# Fitting a nanobody to the helices of an SKP1-like protein

Oily side chains on the surface of a helix offer a binder plenty to bury but little guidance on where to sit. That was the chemical problem posed by this SKP1-like protein from Selaginella moellendorffii, where the site combined nonpolar helical surfaces, scattered charges and a C-terminal tail. A nanobody had to match those shapes without stranding its own polar groups away from water.

All structures and outcomes here were computed, so every statement about binding is a prediction and none is a measurement.

Target sequence: MVKVTLKSAEGDVFEVDEELALESLMVKNMIEDVGLDSAISLPNVSSTILAKVIEYIKFHMDAQKDGSKKTSEEIKAFDDDFVNVGIPTLFEMVLASNYLNVKSLLSLTCNTVANMIKTKPPAEVKEMFTSAKQAKA

Starting nanobody: QVQLQESGGGLVEAGGSLRLSCLGSGLTHLIIFMGWFRQAPGKEREFVASILWLSDATNYADSVKGRFTISRDNAKNTVYLQMSSLKPEDTAVYYCAGLDARMRSVWGQGTQVTVSS

Predicted structure:
């Protein structure tokens, strides 16, 4: 069993199976460039978000194996619950899935954000921008 | 820090068109949404359009649907507002805005659009 060591922005270490790590195209490319001997540093992904990404990937890999008993309804329930998080966490998952190039998670999280905004009246969209704390110039 | 700069405003006759641009610089990779707002003299700033930065999902105010189109060019860190069939009531200062993943906003300084009859 081949393990890959991932290191979050905070420096926390996550050891995962190589099969799981290769579901991130960014991690796959780093492994191809430098091999498995060194930890793969992910400076743009917090420990909390990295753990969630690993959880997502592992669930879907296990669900797609030939011996899996997961129904399409159970997979949908996992995805729905997985993105049923606070808005700041959802936004961080969008950024992390894009950075790590985990396409299915990027699609799931972007569709979740898009659906959230698609149904908002213009006054609520205005409130999201105007009530937000202004970033320093 | 993210900085936004609008351009493309000006004077145009009713029925005409303008294309506004919003150039982002700095830490733009944290942006989730970009949007356009406008403020006419004596009125509150109002929402015009928004776009999800990492997809093409858009949202428009009813008053501009079918006439205005928001778009993005991520390679140029630029958001556009294509305005068509302009009316005198579209006269306003147009602001570009961004909302980042940490729920913080950034605003440009605005560009004047004046639509004459």

Numbering runs sequentially along each chain, not by an antibody scheme. Each round made substitutions in the parent sequence, meaning the best design up to that point, and was compared with it.

## CDR1 and the helix carrying target F91

Round 1 paired I32→A with M34→F, and what this variant did to predicted binding was reduce it sharply. The binder's I32 had rested on target F91, V94 and L95, while its M34 only grazed target F129. The variant had no dependable placement on the target. Alanine may have left the oily patch uncovered, or phenylalanine may have crowded the nanobody's core.

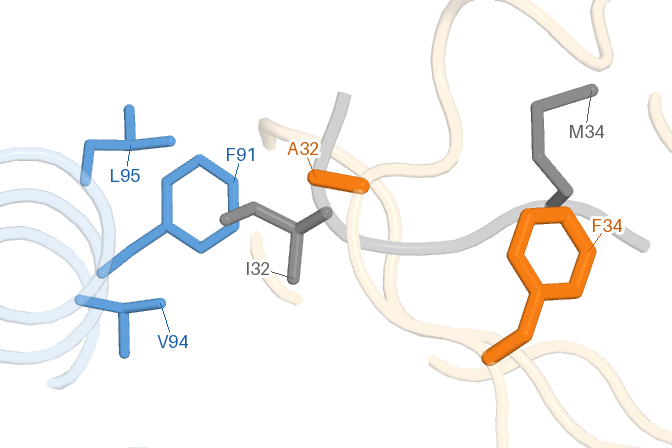
I32→A and M34→F near target F91, V94 and L95, with old side chains in gray, new ones in orange and target residues in blue. In every panel, a dashed line is a polar contact in that particular model; the discussion ignores those that don't recur across predictions.

Consider L30→R with D100→G, in round 2. Predicted affinity was raised, and the variant became the parent sequence. Where leucine had only brushed target L95, arginine lay against it and formed a salt bridge with target E92, a natural use of a long carbon chain with a charged tip. Binder position 100 stayed at the fringe of target F91, but its neighbor L99 gained contact there. Either substitution could have supplied the benefit.

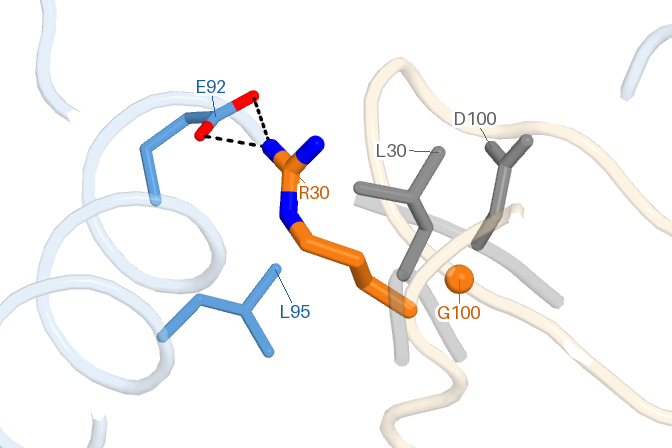
L30→R and D100→G, with target E92 and L95.

In round 3, the modeled effect of F33→Q with G98→I was severely detrimental, leaving no credible complex. The binder's F33 had touched target F91, V113, I117 and F129, and its G98 lay just within reach of F129. A polar amide in those greasy surroundings and a branched side chain where there had been none were both plausible causes.

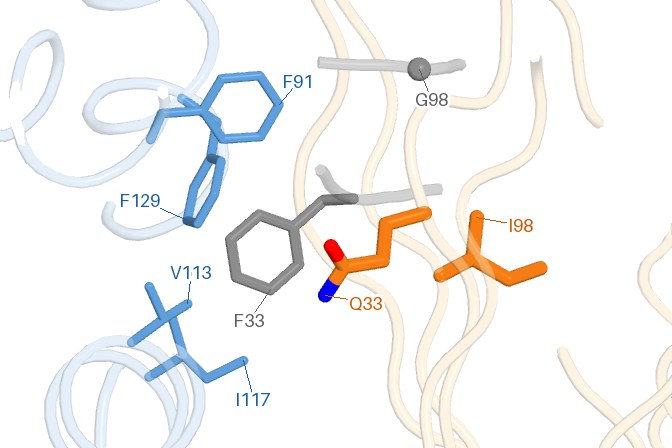
F33→Q and G98→I, with target F91, V113, I117 and F129.

## The target's tail and the neighboring helix face

Once R104→K was considered in round 4, binding was expected to stay level, and the parent sequence stood. The binder's arginine had leaned on target K133, whereas lysine only skimmed A132 and K133. Weakening that contact at no clear cost suggested that it contributed little.

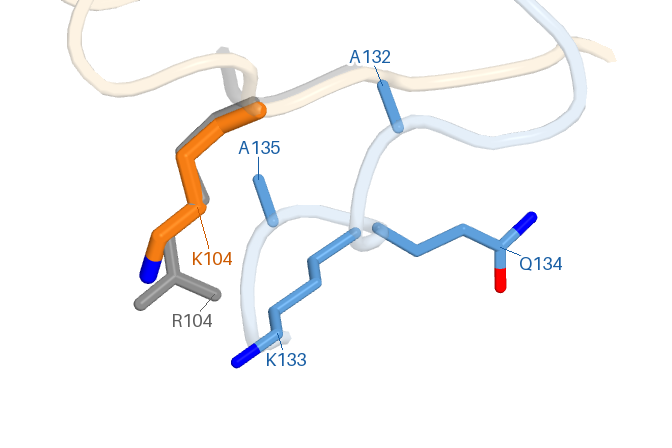
R104→K beside target A132, K133, Q134 and A135.

Round 5 brought I32→L with G98→A: a probable impairment of binding. Leucine kept target F91 and V94 but lost L95, and alanine remained marginal to target F129. The binder's R30 also lost its salt bridge to target E92. Leucine is the same size as isoleucine but branches farther from the backbone, so shape may have mattered, although the added methyl at position 98 could equally have been responsible.

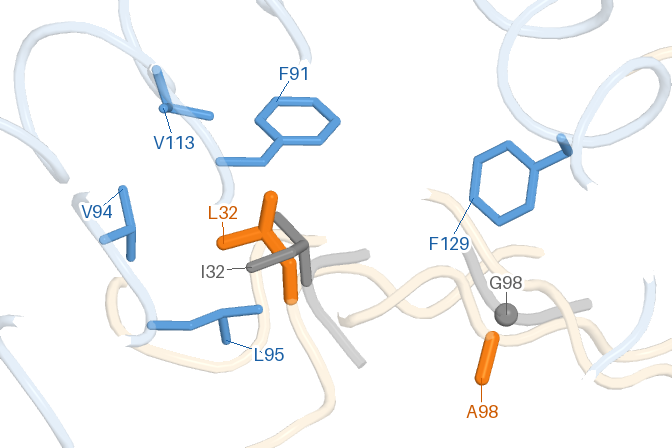
I32→L and G98→A, with target F91, V94, L95, V113 and F129.

What was modeled in round 6 was I32→K with S105→D, and it appeared to impair binding heavily. No reliable pose emerged. Lysine put a charge where the binder had covered target F91, V94 and L95. Aspartate replaced a serine that had hydrogen-bonded to the backbone of target F129 and paired, backbone to backbone, with K133 and A135. Either charge could have been costly to bury.

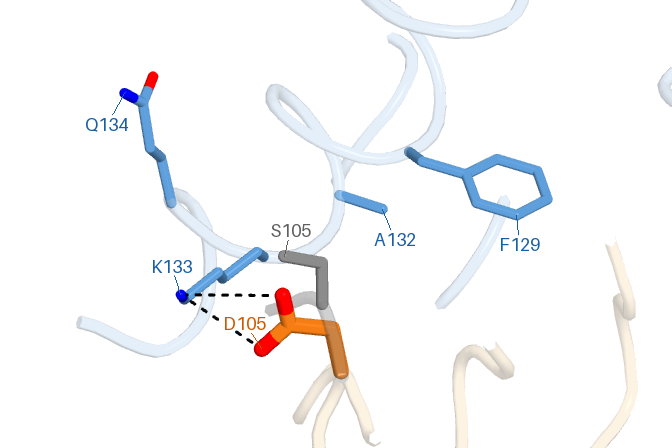
S105→D beside target F129, A132, K133 and Q134.

## CDR3 between target F91 and F129

What L99→Y did to predicted binding in round 7 was cut it drastically. The binder's leucine had bridged target F91, M128 and F129. Tyrosine retained only F91, the nanobody shifted, and binder A97 came away from target F129. The larger side chain apparently could not occupy the leucine's space.

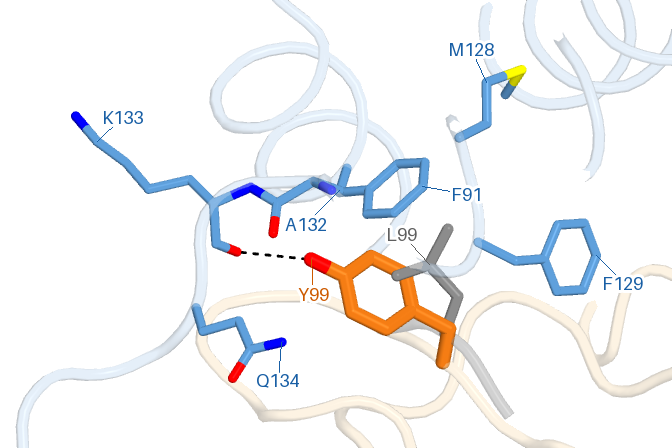
L99→Y, with target F91, M128, F129, A132, K133 and Q134.

Round 8 tried L99→F, and predicted affinity was again greatly lowered. The leucine's contacts with target F91, M128 and F129 gave way to a complex too uncertain to interpret. Since phenylalanine lacks tyrosine's hydroxyl, the likelier problem in both rounds was the bulky, flat ring.

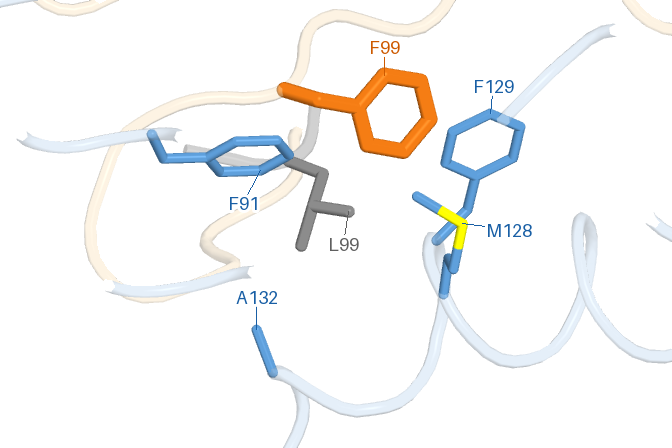
L99→F, with target F91, M128, F129 and A132.

## Around target I117 and along the tail

In round 9, the computed effect of N59→E with G100→D was neutral, and neither was kept. The binder's asparagine had hydrogen-bonded to the backbone of target I117. Glutamate gave up that bond but lay against I117 and K118, a reasonable neighbor for an acid. Restoring aspartate at binder position 100 left it barely in reach of target F91, while binder L99 lost that contact and A101 regained it. Gains and losses may have canceled.

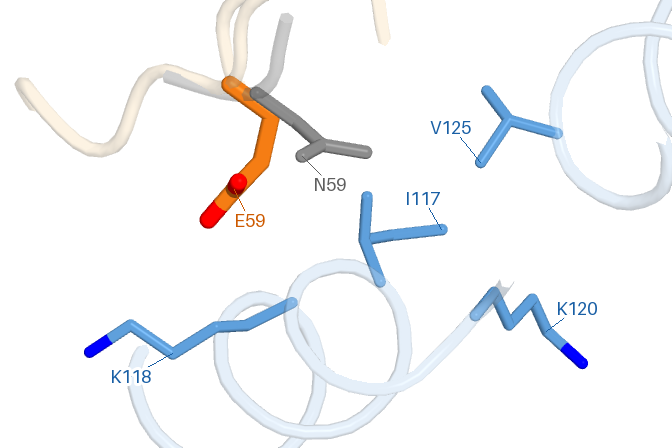
N59→E near target I117, K118, K120 and V125.

With G35→Q and S50→D in round 10, binding was expected to decrease steeply, and the nanobody found no convincing position. The binder's G35 and S50 had made only glancing contact with target F129 and I117, respectively. Light contact need not mean spare room, and larger polar groups may have been wedged against these nonpolar residues.

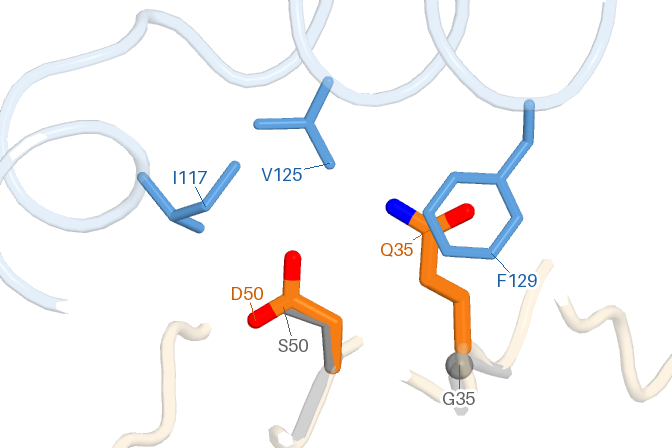
G35→Q and S50→D laid onto the earlier design's pose, with target I117, V125 and F129.

Round 11 combined H29→L and R104→Q: a probable major impairment, with no trustworthy pose. Both binder residues had touched the target's tail, histidine at A135 and arginine at K133. Those modest contacts did not explain so large a drop. The earlier tolerance of lysine at position 104 cast some suspicion on H29→L, but it was never tested alone.

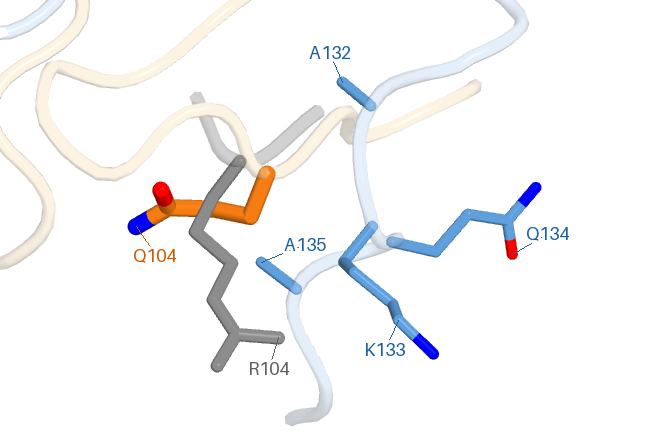
R104→Q laid onto the earlier design's pose, with target A132, K133, Q134 and A135.

Round 12 modeled L99→W with S105→V, which appeared to impair binding greatly. Tryptophan kept the leucine's target partners, F91, M128 and F129, and also reached I87 and A132. Valine touched target F129 and A132, but the serine's hydrogen bonds to F129, K133 and A135 were gone. Extra nonpolar contact may have come at the expense of the backbone pairing with the tail, though the two substitutions could not be separated.

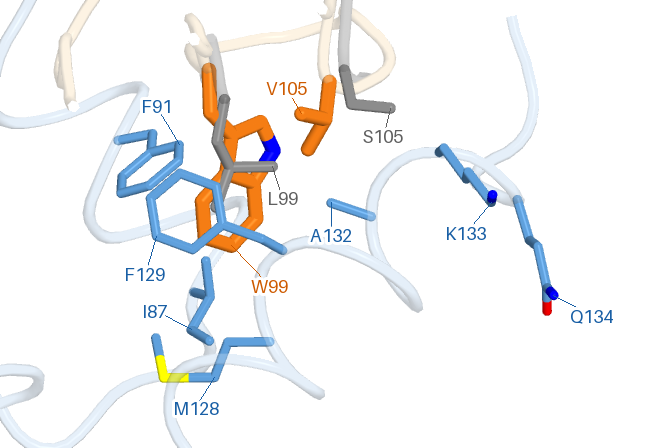
L99→W and S105→V, with target I87, F91, M128, F129, A132, K133 and Q134.

## The hydrophobic center and its rim

What F33→L did to predicted binding in round 13 was improve it, and this became the parent sequence. Leucine held on to target I117 and F129 while giving up F91 and V113. Binder L52 and L54 picked up target A114 and C110, respectively, but the salt bridges to target E92 and K126 disappeared. A contact list alone would not have foretold the gain. A smaller side chain that was still oily perhaps let the surfaces settle together more comfortably.

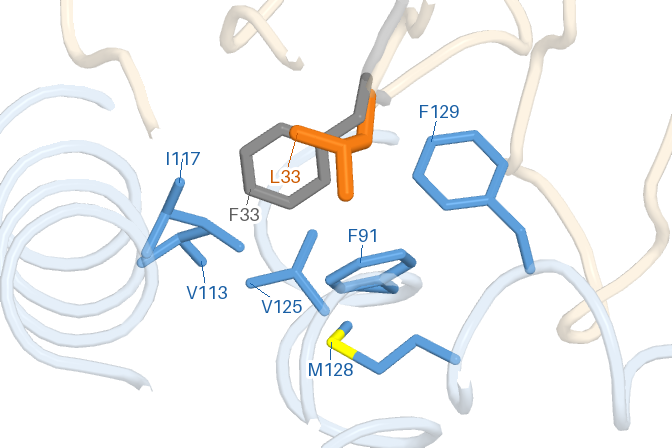
F33→L among target F91, V113, I117, V125, M128 and F129.

Consider I32→F with S105→T, in round 14. Predicted affinity was lowered. Phenylalanine touched target F91 and L95 but missed V94. Threonine preserved the backbone pairing with target K133 and A135 and added a hydrogen bond to the backbone of F129, yet binder W107 lost F129 and M103 lost target I87. A poorly fitting ring was one possible cause, and threonine's extra methyl was another.

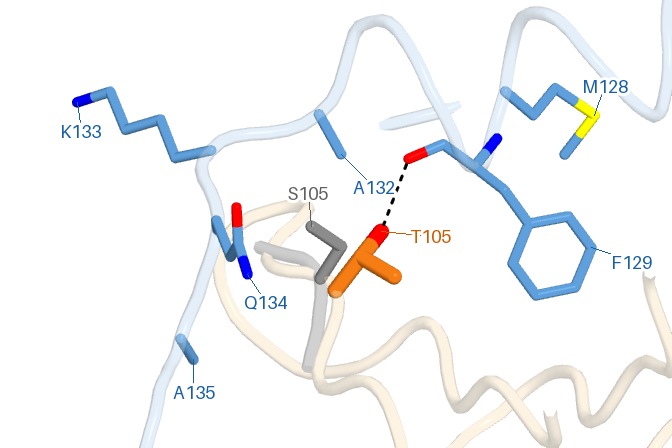
S105→T, with target M128, F129, A132, K133, Q134 and A135.

The modeled effect of R30→N with R104→E in round 15 was neutral, so the parent sequence stayed. Binder R30 had by then drifted to the edge of target N44 and L95, and asparagine likewise only brushed L95. At binder position 104, glutamate kept target A135 and lost K133. Tolerance of a charge reversal suggested that this position needed no particular charge.

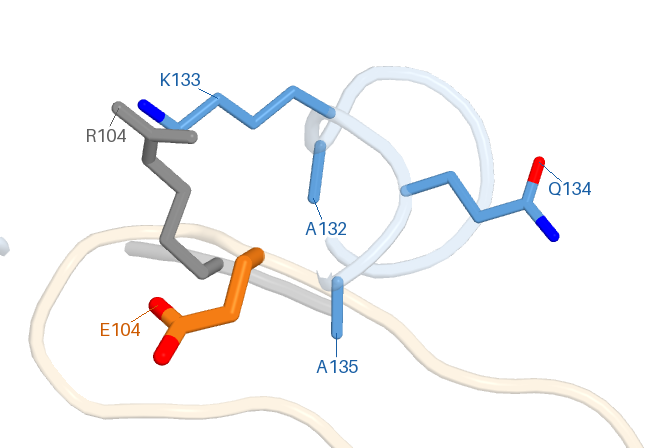
R104→E beside target A132, K133, Q134 and A135.

## CDR2 and the helices it faced

Once L54→F was considered in round 16, binding was expected to hold steady, and the substitution was not adopted. The binder's leucine had touched target N98 and C110, while phenylalanine touched V94 and C110. This spot seemed roomy enough for a ring, which exchanged one partner for another without a net benefit.

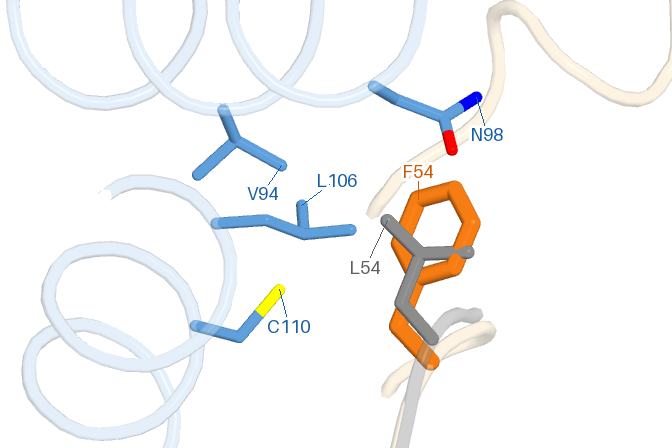
L54→F, with target V94, N98, L106 and C110.

Round 17 joined I32→V with N59→D: a probable improvement in binding, and the new parent sequence. Valine covered target F91, V94 and L95 just as isoleucine had, keeping the branch next to the backbone with less bulk. Aspartate traded the asparagine's hydrogen bonds to the backbone of target I117 and K120, and its contact with V125, for contact with I117 and K118. The nearby lysine may have suited the acid, although no salt bridge formed there. Binder E44 did recover its salt bridge to target K126. Neither substitution could be credited alone.

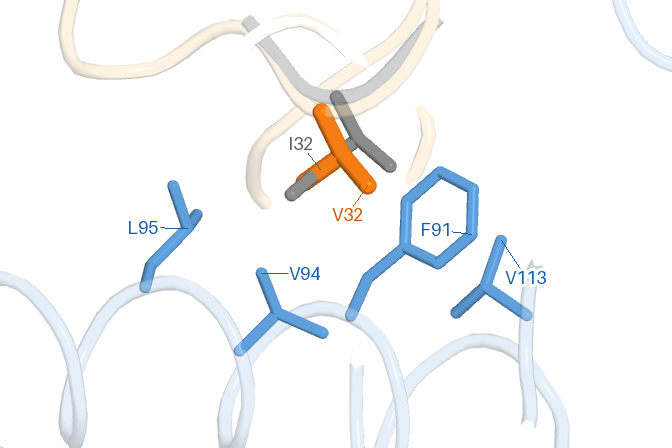
I32→V against target F91, V94, L95 and V113.

Round 18 modeled W53→L with R102→K, which appeared to leave binding unaffected, and neither was retained. Binder position 53 made no lasting target contact with either side chain. Position 102 hydrogen-bonded to target E92 through the backbone, which lysine could do as well as arginine. Binder V32 slipped off target V94 without an evident penalty.

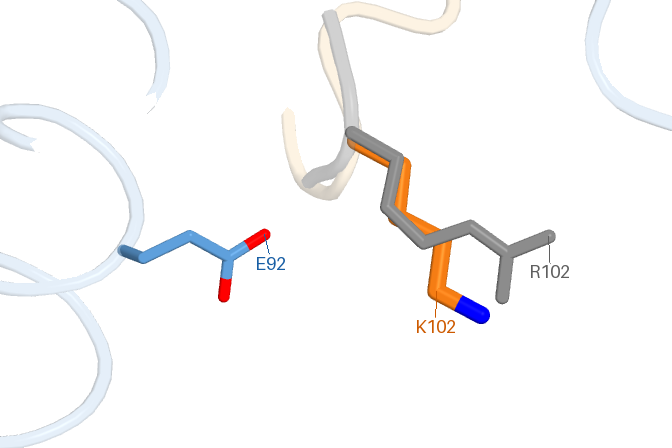
R102→K beside target E92.

## The assembled interface

The best design overall came from round 17 and carried L30→R, I32→V, F33→L, N59→D and D100→G. Its interface was confidently modeled, and its predicted binding was far better than that of the starting nanobody.

Final nanobody: QVQLQESGGGLVEAGGSLRLSCLGSGLTHRIVLMGWFRQAPGKEREFVASILWLSDATDYADSVKGRFTISRDNAKNTVYLQMSSLKPEDTAVYYCAGLGARMRSVWGQGTQVTVSS

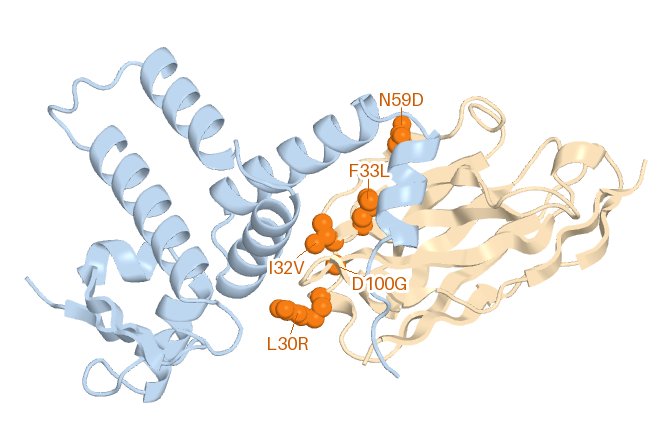
The final complex, with the target in pale blue, the binder in pale orange and side chains that differ from the start as orange spheres.

## What this target wants from a binder

The predictions favored moderately sized aliphatic side chains at the center. Valine or isoleucine at binder position 32 covered target F91, V94 and L95, leucine at 33 met I117 and F129, and leucine at 99 spanned F91, M128 and F129. The clearest single-substitution lessons were that leucine outperformed phenylalanine at 33 and that rings were poor replacements at 99.

Around this center, the favored design kept S105 paired with the backbone of the target's tail and D59 beside target K118. Framework residues F37, F47 and W107 lay along the target helix running from P122 to T130, with binder E44 reaching target K126. These framework contacts were never varied, so their importance remained an inference.

Binder positions 30, 53, 54, 102 and 104 each accepted a replacement with little predicted change. The predictions argued against introducing polar or charged groups into the oily center and against enlarging the small residues at 35, 50, 98 and 105, though those warnings all came from paired substitutions. Overall, they favored a close fit with modest nonpolar side chains over added bulk.